# Fitting a nanobody to a helical face of ZBED5

A surface that mixes greasy side chains with exposed charges asks two things of a binder. The binder has to cover the hydrocarbon closely enough to push water away, and it has to offer hydrogen bonds to any charged groups it covers along the way. This site on zinc finger BED domain-containing protein 5 (ZBED5), from Araneoidea spiders, poses that problem: helices carrying leucine, isoleucine and aromatic rings sit alongside an aspartate, a glutamate and an arginine.

The binder is a 120-residue nanobody. A script picks one edit at a time, and each mutant is compared with the current lead, the best design up to that point. Every structure and binding outcome here is computed, and none has been measured.

The target sequence, which may be one domain of the protein: MAYFIGHKFELSDRLNNMAWLSTLAYLADIFGKLNELCLALQGKQVNILQAKDKFVAFSRKMQYWISAVEQNNFECFQTLSDFLEESEVDLDMEIRDGIKTHLSSLQQSLSDN

The starting nanobody: QVQLVESGGGLVQPGGSLRLSCAASGFAISDHTMTWVRQAPGKGPEWIAVILSGGNTMRTDSTKGRFTISRDNAKNTLYLQMTSLKPEDTALYYCAKLEFHFGRYEIAYRGPGTQVTVSS

The predicted pose of the binder on its target:
Amino acid sequence: MAYFIGHKFELSDRLNNMAWLSTLAYLADIFGKLNELCLALQGKQVNILQAKDKFVAFSRKMQYWISAVEQNNFECFQTLSDFLEESEVDLDMEIRDGIKTHLSSLQQSLSDN
Amino acid sequence: QVQLVESGGGLVQPGGSLRLSCAASGFAISDHTMTWVRQAPGKGPEWIAVILSGGNTMRTDSTKGRFTISRDNAKNTLYLQMTSLKPEDTALYYCAKLEFHFGRYEIAYRGPGTQVTVSS
């Protein structure tokens, strides 16, 4: 990919830097949301029923995020949204679909309790 | 099965124009990111232009705007319009289908290429 330091402006690098930074921004946002869930599960007197309710509520939020992403709405992903605004480009459909697939897979994993 | 076949290369004088074609089969080019790549003797591959699946394009700075990527989805064909050709543009030009693998694009398939030679 990068052959010399002087080739940091090659088109392949420009495309893949945008793709990688978009992916990292999304990951930062989703890990932030997962961290919030983990903290909520560590709260005082959280029993099995309350934990289940928190997972169900998170799964419903995930469904909303999936639908929003499908419509090119990234407001719920602040880091990604800020990056796209600063870069003044729309997110490529293939990257959006990758994010949607990742969210769907995560939602399935959370429901396997 | 995926197939990419380039055509339109040849010998051309400096300052001339060529239009390269890439006929695709086995997939719809409108669903994928496509690129033109050139390889001159003794050099590594250089990505010239990209058309994203949504239709937005990017191009390399090295050609200074002389090369334009486009596609005809009805004919499932990718194009590279080359103008103001220079001897330094002499290379094997090939098209490639990219695939997004969470985090980056990679070349999944490429054609055999078409030779462009710019010489007096």

Residues are numbered sequentially along each chain, without an antibody numbering scheme.

In the starting model, the binder's framework residue W47 and CDR2 residues V50 and M58 gather at a leucine patch formed by target L11 and L15. Binder T33, in CDR1, and L52, in CDR2, meet an acidic pair, target D92 and E94. CDR3 lays the aromatic rings of F100, F102 and Y105 against the target's helices.

## CDR3 and the leucine patch

With the starting design as the baseline, Y105L in CDR3 sharply lowers predicted affinity for the target. The tyrosine rests against target L15, A19 and I95, while its side chain hydrogen-bonds to D92 and its backbone to N16. With leucine, the binder cannot be placed reliably on the target, so there are no new contacts to read. Leucine is hydrophobic too, which suggests that this position needs something more, perhaps the reach and flat face of the tyrosine.

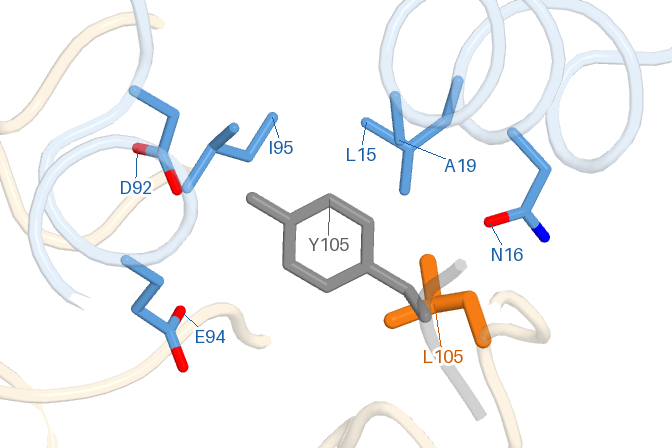
Y105L laid onto the earlier design's pose near target L15, A19, D92 and I95, with the old side chain in gray, the new one in orange and target residues in blue. These views use one predicted model apiece and draw its polar contacts as dashes; the description keeps to bonds found in a majority of the models.

Under V50T in CDR2, the binder's modelled affinity moves downward. Valine sits against target L11, whereas threonine only grazes L15. Binder M58 also loses its hold on L11, and new contacts from binder F100 to target A19 and binder I107 to target F4 do not compensate. Threonine is nearly the same shape as valine, so the likely cost is a hydroxyl where the leucine patch favors a methyl group.

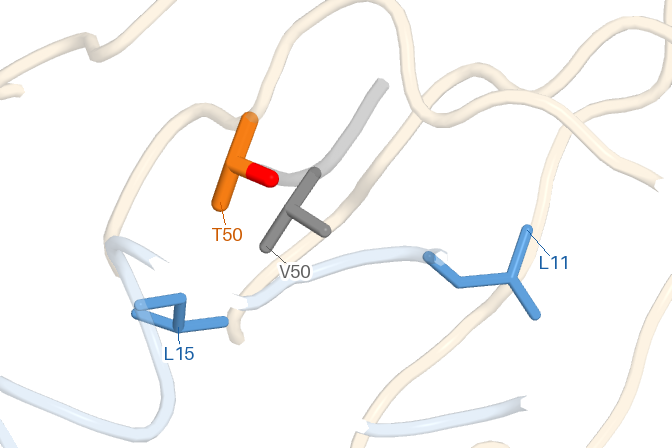
V50T beside target L11 and L15.

If the binder takes H101G in CDR3, its complex is predicted to form about as readily. Although this position lies between two phenylalanines that touch the target, neither histidine nor glycine makes a lasting contact there. The side chain appears dispensable, but removing it brings no clear gain, and the starting design remains the current lead.

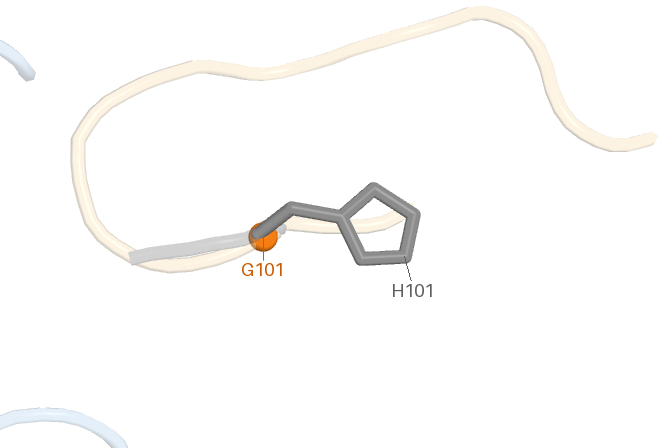
H101G, with no target residue close enough to be drawn.

## CDR1, CDR2 and the acidic pair

Relative to the current lead, T33E in CDR1 lowers computed affinity. Threonine hydrogen-bonds to target E94 through both its side chain and its backbone. Glutamate gives up those bonds and lies against target D92, bringing a negative charge close to both acids. Repulsion is the natural explanation. The disturbance also extends to CDR3, where F102 loses target T23, Y26 and L27, even as binder F100 and R104 pick up contacts with target A19 and N16.

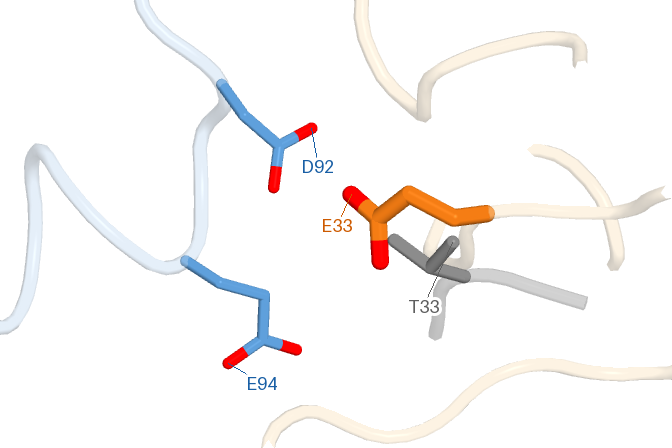
T33E beside target D92 and E94.

Under A28T, also in CDR1, predicted affinity hardly moves. Neither residue engages the target steadily, so the added hydroxyl has no evident partner across the interface. Binder Y105 gains a contact with target E94, without a clear benefit, and the edit is not kept.

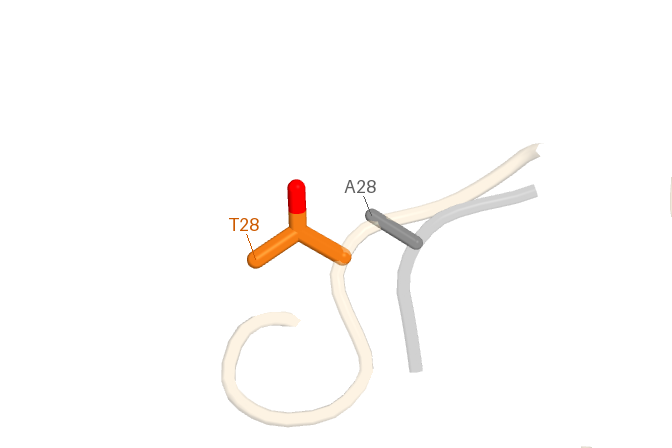
A28T, with no target residue within drawing distance.

If CDR2 receives G54Y, the complex is expected to form about as readily as before. Glycine only brushes target D92 and M93. Tyrosine settles against both and hydrogen-bonds to target N72, and binder S53 gains a contact with M93. The added contacts would suggest an improvement, but they may only repay the cost of ordering a large side chain and stripping water from it. Glycine stays.

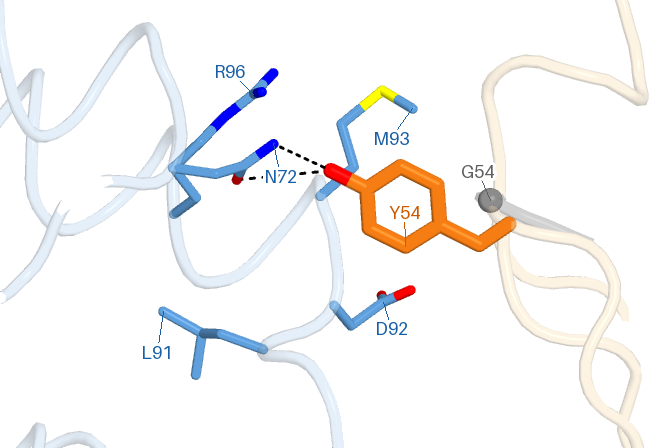
G54Y among target N72, L91, D92, M93 and R96.

## CDR3 and the target's helices

With the current lead as the baseline, I107P in CDR3 raises predicted affinity. Neither isoleucine nor proline holds a steady contact with the target, and the contact gained is in another loop, between binder S53 and target E94. The contacts alone therefore do not explain the result. Proline restricts backbone rotation, so one possibility is that it helps hold CDR3 in a shape suited to binding. The I107P mutant becomes the current lead, and the edit is carried forward.

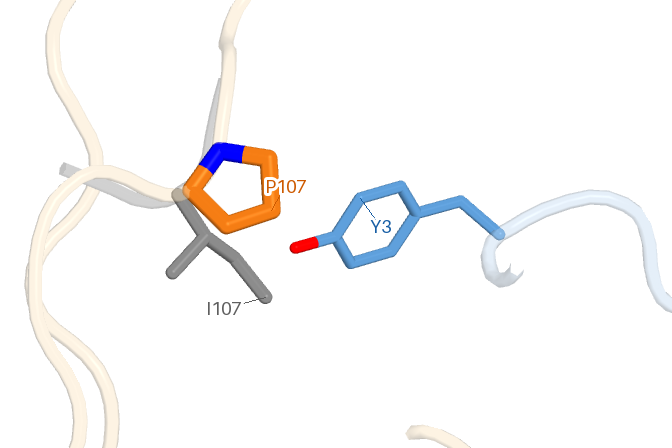
I107P with target Y3.

Under F102D, in the middle of CDR3, modelled affinity drops. The phenylalanine nestles among target T23, Y26, L27, G98 and H102, bridging helical stretches far apart in sequence. Aspartate keeps none of this, and the backbone of neighboring binder G103 loses its hydrogen bonds to target W20 and T23. A short, charged side chain probably prefers water to this largely nonpolar surface, and without the ring the adjoining backbone seems to lose its anchor.

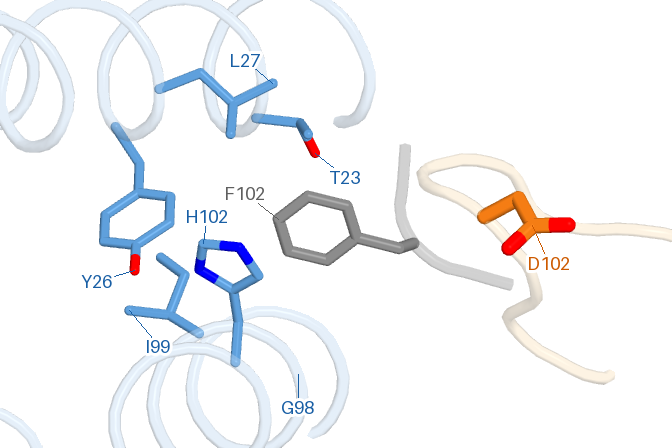
F102D with target T23, Y26, L27, G98, I99 and H102.

## CDR2 between the leucines and the arginine

If the binder undergoes M58D in CDR2, its complex is predicted to form far less readily. Methionine lies along target L11, R14 and L15. Aspartate still touches L11 and forms a salt bridge with R14, but the L15 contact disappears, as does a hydrogen bond from the backbone of binder G54 to target D92. Salt bridges near a protein's surface often yield little, because both charges are already well served by water. This one apparently cannot replace methionine's nonpolar coverage.

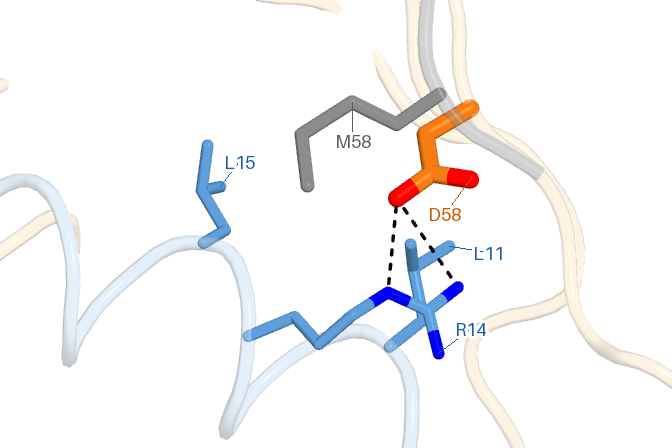
M58D beside target L11, R14 and L15.

Compared with the current lead, M58Y greatly lowers computed affinity. In place of methionine's close fit with target L11, R14 and L15, tyrosine makes only glancing contact with L11, L15, M18 and V89, although binder V50 gains a contact with target L15. Taken with the aspartate result, this suggests that the position depends on a flexible nonpolar chain that can mold itself to the patch. Neither a short acid nor a rigid ring offers that, and M58 stays.

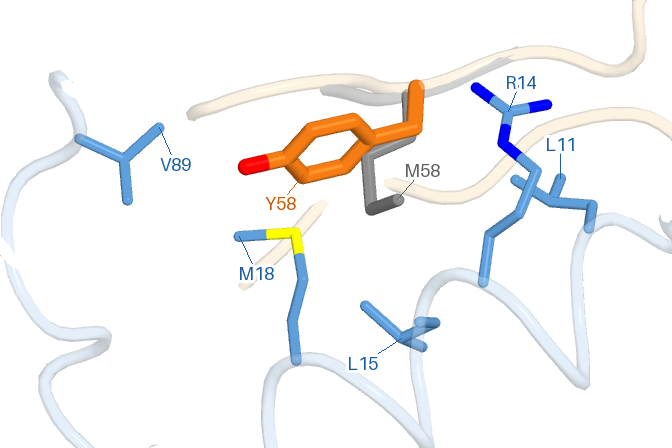
M58Y among target L11, R14, L15, M18 and V89.

## Where the loops converge on target D92 to I95

Under E99R in CDR3, the binder's predicted affinity falls. Glutamate has no steady contact with the target, and arginine only skims target E94 despite their opposite charges. Meanwhile, binder T33 trades its hydrogen bonds to E94 for one to D92, and binder S53 loses touch with E94. New contacts from binder V50 and F100 to target L15 and A19 do not make up the difference. The arginine seems to upset an existing polar network without forming a good salt bridge of its own.

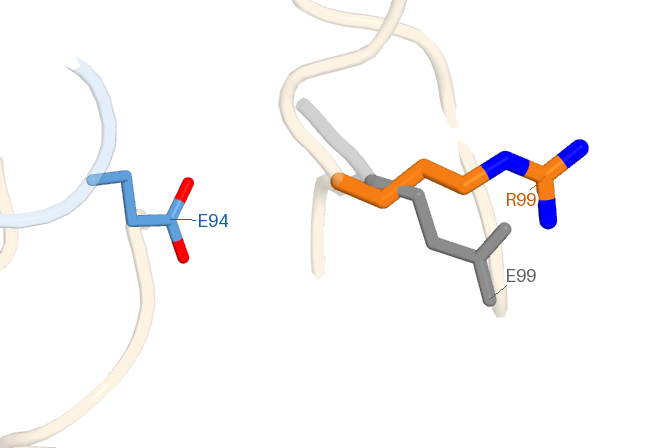
E99R beside target E94.

If CDR1 takes D31H, the modelled complex forms about as readily. Both aspartate and histidine make only marginal contact with target E94, and the backbone of binder S53 gains a hydrogen bond to target D92. Removing a negative charge near an acid could help in principle, but this position is probably too peripheral for it to matter. The current lead is unchanged.

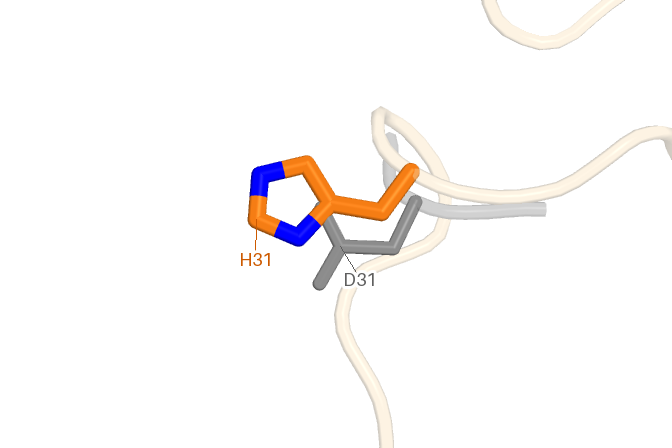
D31H, with no target residue near enough to appear.

Against the current lead, Y105H in CDR3 lowers predicted affinity by a wide margin. Histidine preserves the contact with target L15 and the backbone hydrogen bond to N16. It loses the tyrosine's contacts with target A19, E94 and I95, along with the hydrogen bond to D92, and gains at binder V50 and S53 do not rescue it. Aromatic character alone appears insufficient: the smaller, more polar ring holds one side of the site but no longer spans to the other.

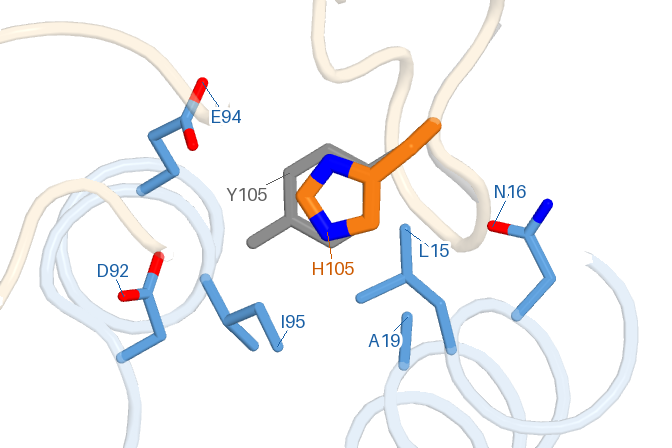
Y105H with target L15, N16, A19, D92, E94 and I95.

Under S53N in CDR2, computed affinity moves steeply downward. In the current lead, serine hydrogen-bonds to target D92 and sits against E94. Asparagine bonds to D92 through its backbone instead, while its side chain meets target M93 and bonds to that residue's backbone. Binder T33 and G54 lose their backbone hydrogen bonds to the acidic pair, and binder F102 loses target T23, though F100 gains target A19. The likely lesson is that this network has little spare room, so even a modestly larger polar residue displaces its neighbors.

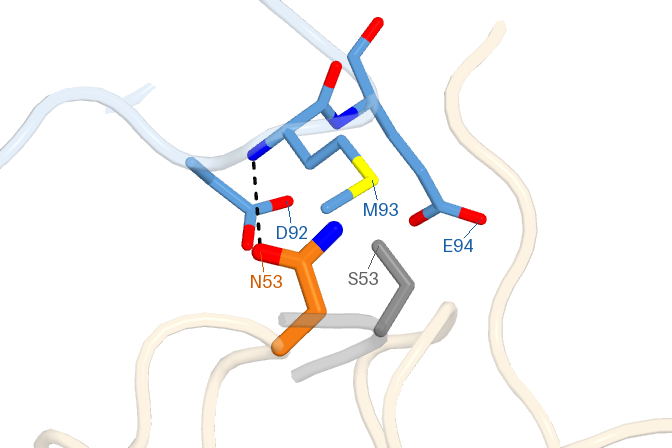
S53N beside target D92, M93 and E94.

If the binder undergoes Y105Q in CDR3, its complex is expected to form much less readily. Where tyrosine links target L15 and A19 with E94 and I95, the glutamine mutant yields no trustworthy binding arrangement to inspect. Glutamine can make hydrogen bonds, leucine is hydrophobic and histidine has a ring, yet all fall far short. A large aromatic surface is plausibly what each one lacks.

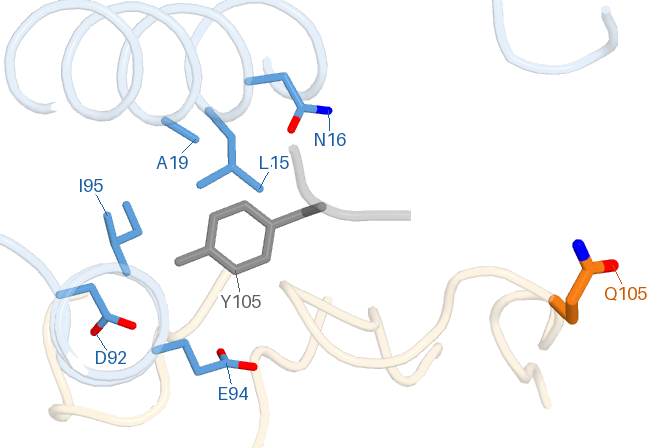
Y105Q laid onto the earlier design's pose, near target L15, N16, A19, D92, E94 and I95.

With the current lead as the baseline, F100Y in CDR3 raises predicted affinity. The ring keeps its contacts with target E94 and I95, and the new hydroxyl hydrogen-bonds to target T23. Nearby bonds shift as well: the backbone of binder S53 gains one to target D92, while binder G103 loses its bond to T23 and binder Y105 its bond to D92. The benefit may come from adding a polar link while leaving the ring's fit intact. It also suggests that the Y105 bond to D92 is not essential, at least in this setting. F100Y is kept.

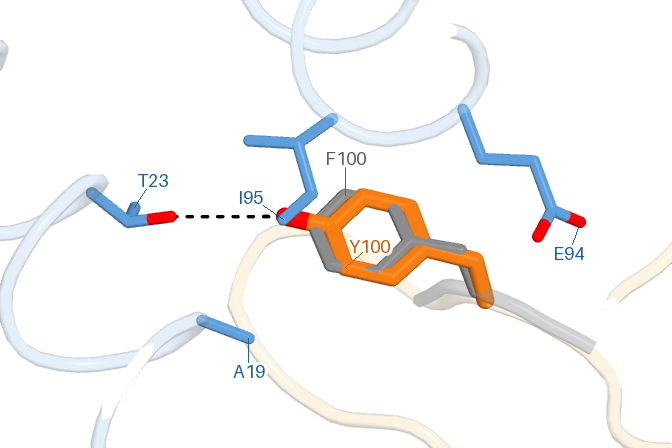
F100Y among target A19, T23, E94 and I95.

## The whole interface

The best design overall is I107P/F100Y. Its predicted binding is far better than that of the starting nanobody, and its interface is modelled with confidence.

Its sequence: QVQLVESGGGLVQPGGSLRLSCAASGFAISDHTMTWVRQAPGKGPEWIAVILSGGNTMRTDSTKGRFTISRDNAKNTLYLQMTSLKPEDTALYYCAKLEYHFGRYEPAYRGPGTQVTVSS

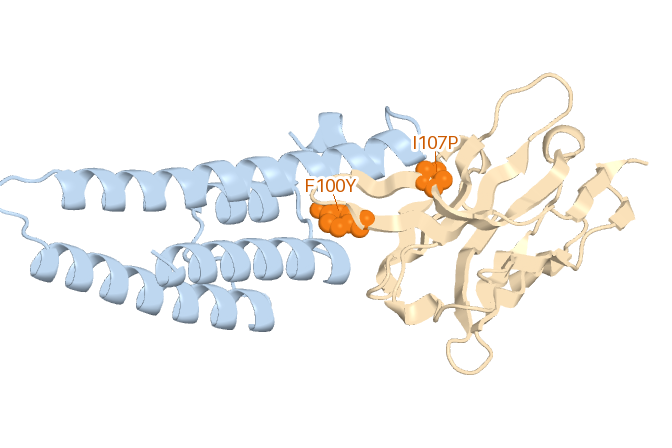
The whole final complex, with the target in pale blue, the binder in pale orange and the side chains changed by I107P/F100Y as orange spheres.

## What this target asks of a binder

The predictions favor large aromatic side chains in CDR3 that bridge the target's helices. Binder Y105 spans target L15, A19 and I95, and every replacement tried there fares far worse. Binder F102 covers the surface around target Y26, L27 and H102, next to the backbone bond between binder G103 and target W20. At binder position 100, tyrosine is preferred to phenylalanine, probably because it can reach target T23. Proline is favored over isoleucine at 107, perhaps through its effect on loop shape.

At the target's leucine patch, the models favor well-fitted nonpolar residues: valine at binder position 50 and flexible methionine at 58, alongside W47, which no mutant tests. At target D92 and E94, they favor the small, neutral hydrogen-bond donors of binder T33 and S53, supported by backbone bonds. The edits tried at binder positions 28, 31, 54 and 101 make little difference.

The predictions argue against shrinking the rings at binder positions 102 and 105, adding polarity or rigid bulk at the leucine patch, and pushing a negative charge or a larger side chain into the network around the acidic pair. They also give no reward for pairing a target charge with its opposite when doing so costs close packing or established hydrogen bonds.